The starting design is a 78-residue helical minibinder, set with its first three helices against a Flavobacterium protein containing a pyrroline-5-carboxylate reductase catalytic N-terminal domain. Nothing here was tested at the bench: structures and effects on binding are all computed.

Target: MKIGIIGVGNITLELANRSAQSGHEVLISNPRGISTIKDLVQNMGTNVKLVQTCEAATAEIIILFVPRENLEVSLNGLPDMTGKIILHTNNPIFNVNTISCTASDQSSCSVLASLLPNSHVVKVFNPLEPMVMNHNRTKIFFTGENQKAKNNVKAFLYTLNLSGIDLSELNT

Starting design: SPLSEEEVKKLINLFVKFRELGLSPYSAFMLAVEVIAYGKGIDASGLLERYLKIGEEVEKEPDPEEQVRIIAEELKKN

Binder F18, L21, L23, L31 and V35 cover a hydrophobic patch formed by target F125, F141, L167 and L170. Binder Y38 lies nearby, S24 and S27 hydrogen-bond to target E129, and binder L48 rests on target P92 and I93. Each variant is compared with the reference, the best design so far, and every substitution is in the binder.

Problem: Y38 touches target C109, K123, F125 and T143, while K53 has no lasting contact. Do Y38→H and K53→E undermine what the reference does well?

Solution: Yes, predicted binding worsens. H38 keeps the same neighbors, and E53 stays clear of the target. The smaller, more polar ring may fill the site less well, though either substitution could be responsible.

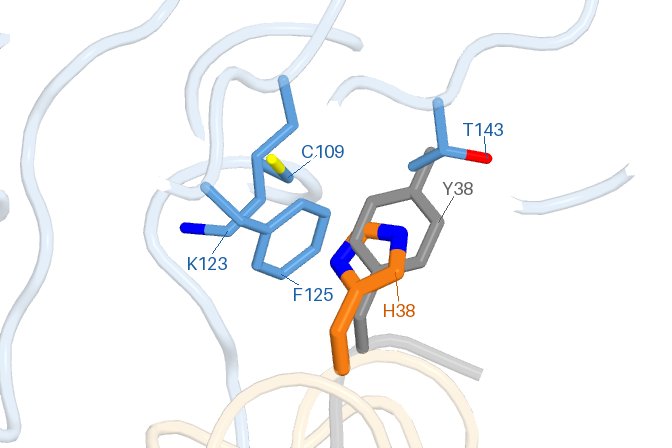
Y38→H beside target C109, K123, F125 and T143, with the old side chain gray, the new one orange and target residues blue. Dashes in these pictures mark polar contacts in a single prediction; the text goes by what most predictions agree on, which may be fewer bonds.

Problem: L23 leans on target F141, and E49 has no regular partner. What is the call on L23→F with E49→L: keep, cut or indifferent?

Solution: Cut; modelled binding worsens. F23 still meets F141, and L49 reaches target I99. An aromatic ring may be too bulky at 23, but the two effects cannot be separated.

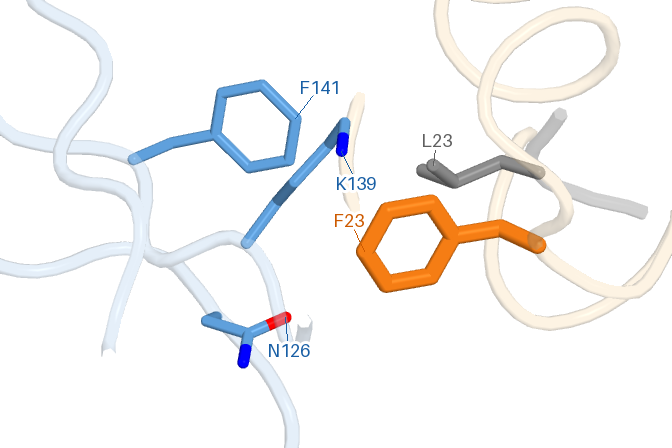
L23→F with target N126, K139 and F141.

Problem: A44, on helix 3, only grazes target P92. With A44→S, does the binder hold on any differently?

Solution: Yes, it is predicted to hold on better, and this variant becomes the reference. S44 still just brushes P92, but neighboring binder D43 gains a salt bridge with target R68. The serine may help indirectly, by settling the adjoining loop where those opposite charges can meet.

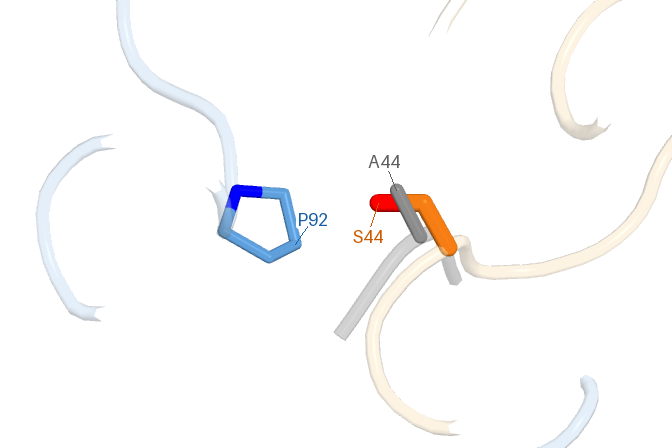
A44→S next to target P92.

Problem: V33 makes no consistent contact, and S45 sits against target I99. Does a variant with V33→I and S45→D bind less or more avidly?

Solution: About equally, by prediction, so the reference stands. The binder shifts, bringing D45 to target P92, while I33 remains out of contact. Binder D43 exchanges a backbone hydrogen bond with target D105 for a bond to the backbone of S108, and binder L48 leaves P92. Gains and losses may cancel.

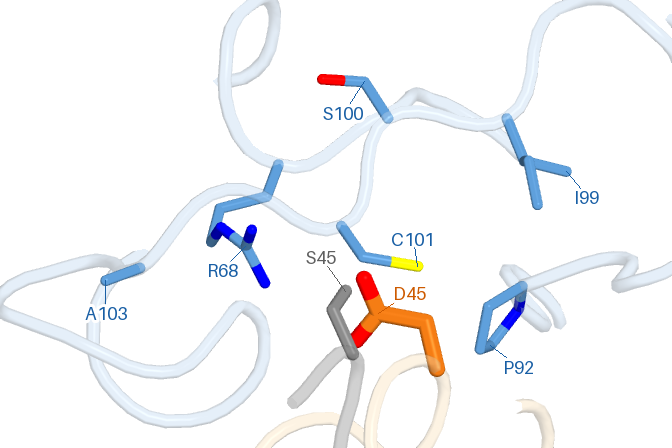
S45→D among target R68, P92, I99, S100, C101 and A103.

Problem: P62 lies in a loop, out of contact with the target. Would P62→K make binding weaker or stronger?

Solution: Probably neither; the predictions are roughly equal, and proline stays. K62 finds no partner either, and a new contact between binder L14 and target T172 brings no evident benefit.

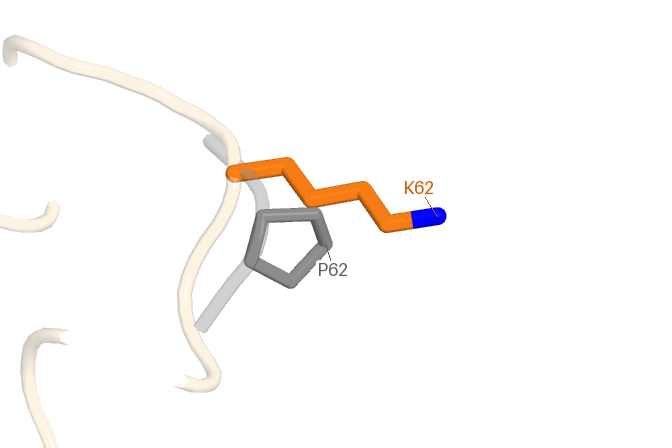
P62→K, with no target residue near enough to draw.

Problem: L21 nestles against target K139 and F141. After L21→Q, how well does the binder bind?

Solution: About as well as before, the model suggests, and leucine is retained. Q21 touches target F141 and L170 and hydrogen-bonds to K139 through both backbone and side chain. At this edge of the patch, a polar bond may make up for lost hydrophobic surface.

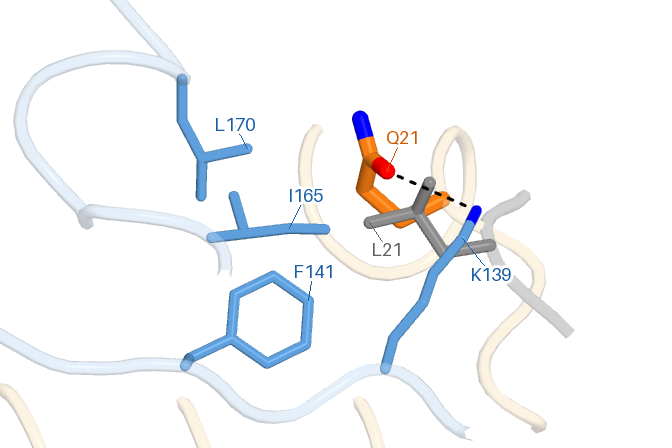
L21→Q with target K139, F141, I165 and L170.

Problem: A32 has no stable target contact, whereas L48 touches target P92, I93 and I99. Do A32→L and L48→F undermine the reference?

Solution: Yes, computed binding declines. L32 gains no contact, and F48 meets target I93 and V96, giving up P92 and I99. Binder V35 also leaves target L167. The ring may fit poorly in this arrangement, although the larger residue at 32 could contribute.

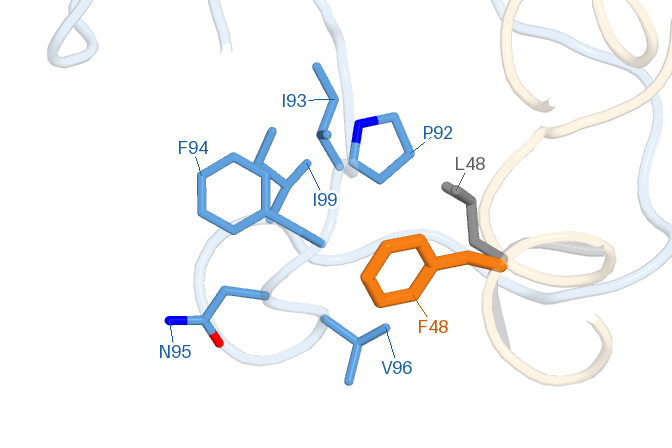
L48→F near target P92, I93, F94, N95, V96 and I99.

Problem: L48 again starts against target P92, I93 and I99. Is L48→F alone one to keep, cut or shrug at?

Solution: Cut; binding is expected to worsen. F48 retains only I93, and binder D43 loses its salt bridge with target R68. With the rest of this reference unchanged, the rigid ring apparently cannot occupy the space that leucine fits.

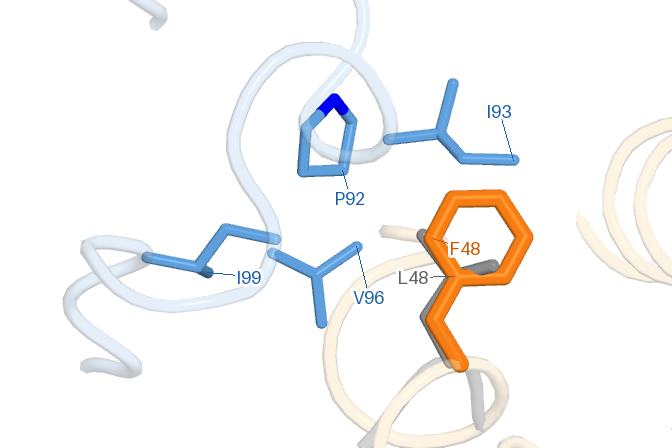
L48→F with target P92, I93, V96 and I99.

Problem: I42 skims target D105 and S107, and E49 skims target I99. If we swap in I42→Q and E49→V, does the hold change?

Solution: Not really; the prediction is much the same, and neither is adopted. Q42 remains marginal, while V49 settles against I99. These peripheral contacts seem to add little.

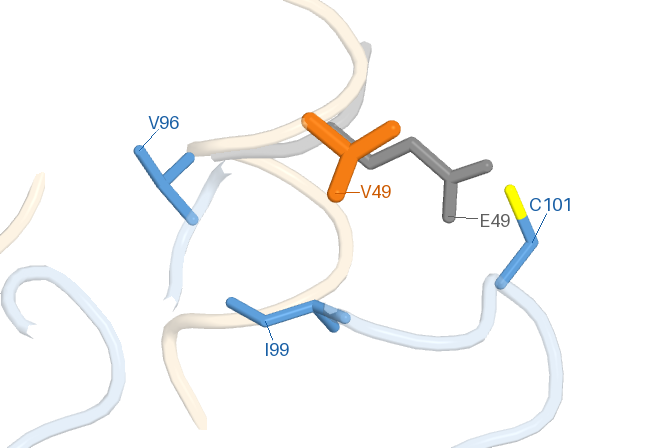
E49→V near target V96, I99 and C101.

Problem: K17 lies along target L170. Does the K17→M variant bind less or more avidly?

Solution: Far less avidly, according to the model. M17 still touches L170, so the contacts alone do not explain the drop. Methionine lacks lysine's charged amine, and the lysine hydrogen-bonded to the L170 backbone in the starting design, so that polar tip may matter.

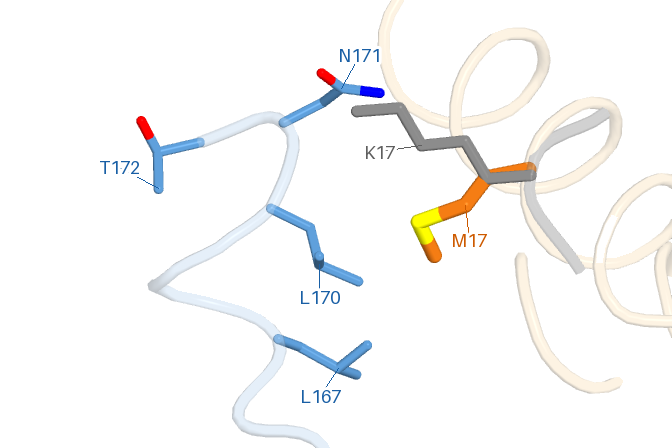
K17→M beside target L167, L170, N171 and T172.

Problem: S45 touches target I99, and L48 touches target P92, I93 and I99. Would S45→D together with L48→F bind weaker or stronger?

Solution: Stronger, the model predicts, and both pass into the new reference. The binder repositions: D45 meets target P92, and F48 lies against P92 and L128. Binder E34 also reaches P92, while D43 touches target S107 and hydrogen-bonds to the S108 backbone. L48→F was unfavorable alone, and S45→D made no difference alongside V33→I, so the benefit appears to need the pair. Both D45 variants shift the binder, which plausibly gives the ring a better seat.

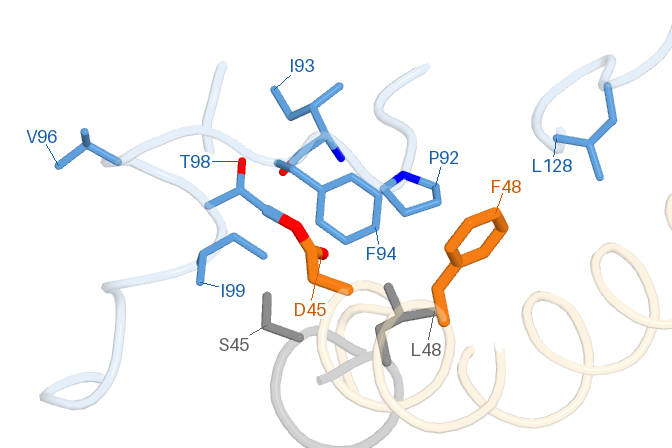
L48→F and S45→D among target P92, I93, F94, V96, T98, I99 and L128.

Problem: L23 rests on target F141, and D45 on target P92. After L23→Y and D45→V, how well does the binder bind?

Solution: Much less well, by prediction. The binder moves, and Y23 abandons F141 to touch target P127 and hydrogen-bond to N126, while V45 meets target P92 and A103. Binder F18 loses target L167 and L170, and binder L31 loses F141. This loosening of the hydrophobic patch is the likely cost, though it cannot be assigned to one substitution.

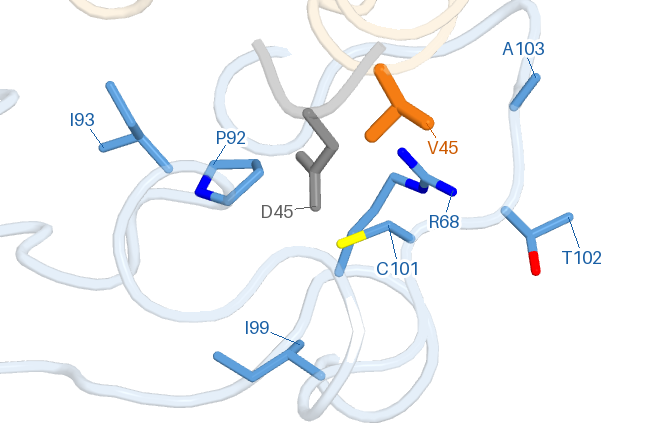
D45→V with target R68, P92, I93, I99, C101, T102 and A103.

Problem: Y38 still contacts target C109, K123, F125 and T143. Does Y38→H alone undermine the reference?

Solution: Yes, predicted binding falls sharply. H38 keeps those neighbors, but binder D43 loses its contact with target S107 and its hydrogen bonds to S108. Tyrosine's larger ring may both fill the site and hold the following loop in place, which also fits the earlier histidine variant.

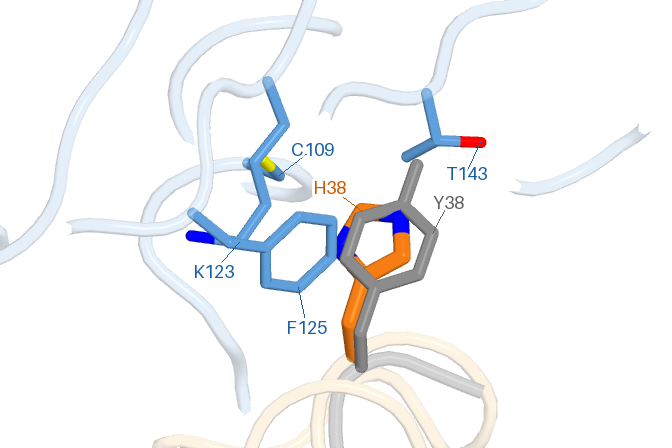
Y38→H against target C109, K123, F125 and T143.

Problem: Q67, on helix 4, makes no sustained contact with the target. What is the call on Q67→M?

Solution: Cut; modelled binding is far worse. M67 is also out of contact, yet the binder shifts. Its D43 loses target S107 and a hydrogen bond to S108, and its F48 leaves target L128. How this distant substitution causes the movement is unclear.

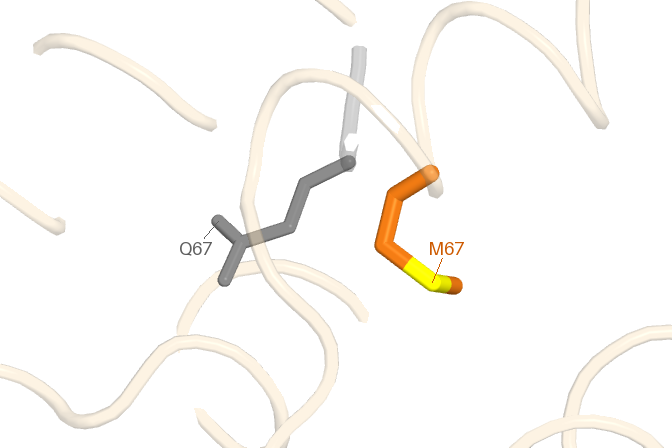
Q67→M, with the old binder overlaid on the new pose and no target residue near enough to draw.

Problem: E56, on helix 3, has no regular target partner. With E56→K, does the binder hold on any differently?

Solution: Yes, its predicted hold is much weaker. K56 makes no contact, but the binder moves and its F48 comes away from both target P92 and L128. Reversing the charge may disturb helix 3, though the contacts do not establish a cause.

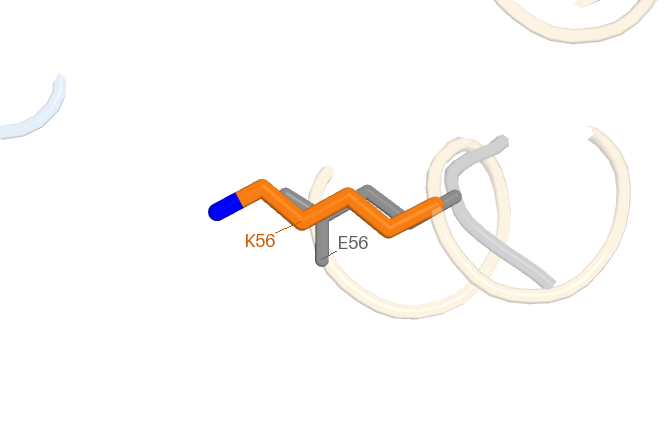
E56→K, with no target residue within drawing range.

The best design overall carries A44→S, S45→D and L48→F. It is predicted to bind better than the start, with a confidently modelled interface.

Final design: SPLSEEEVKKLINLFVKFRELGLSPYSAFMLAVEVIAYGKGIDSDGLFERYLKIGEEVEKEPDPEEQVRIIAEELKKN

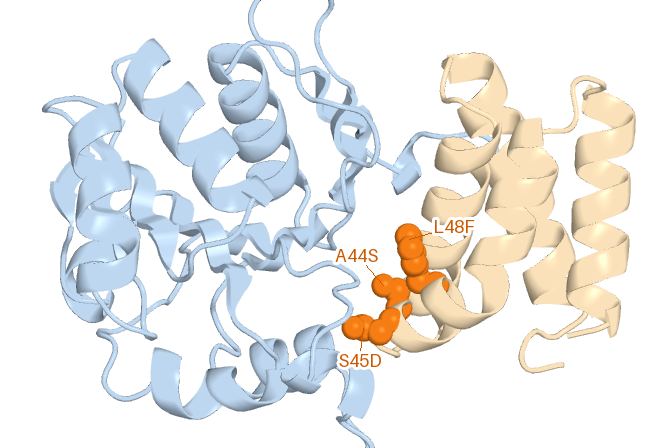
The final complex, with the target pale blue, the binder pale orange and side chains that differ from the start as orange spheres.

For this target, the predictions favor hydrophobic side chains at binder positions 18, 23, 31 and 35, covering target F125, F141, L167 and L170. Position 21, at the rim, accepts leucine or glutamine. They favor lysine at 17 beside target L170, and tyrosine at 38 against target C109, K123, F125 and T143. Farther along, they favor aspartate at 43 to engage target R68 and S108, serine at 44, and aspartate at 45 paired with phenylalanine at 48 around target P92 and L128.

The predictions argue against methionine at 17, histidine at 38 and phenylalanine at 48 without D45. Aromatics at 23 also look unpromising, though they were only tried alongside other substitutions. Even positions outside the interface call for care, since lysine at 56 and methionine at 67 each displace the binder and greatly weaken its predicted binding.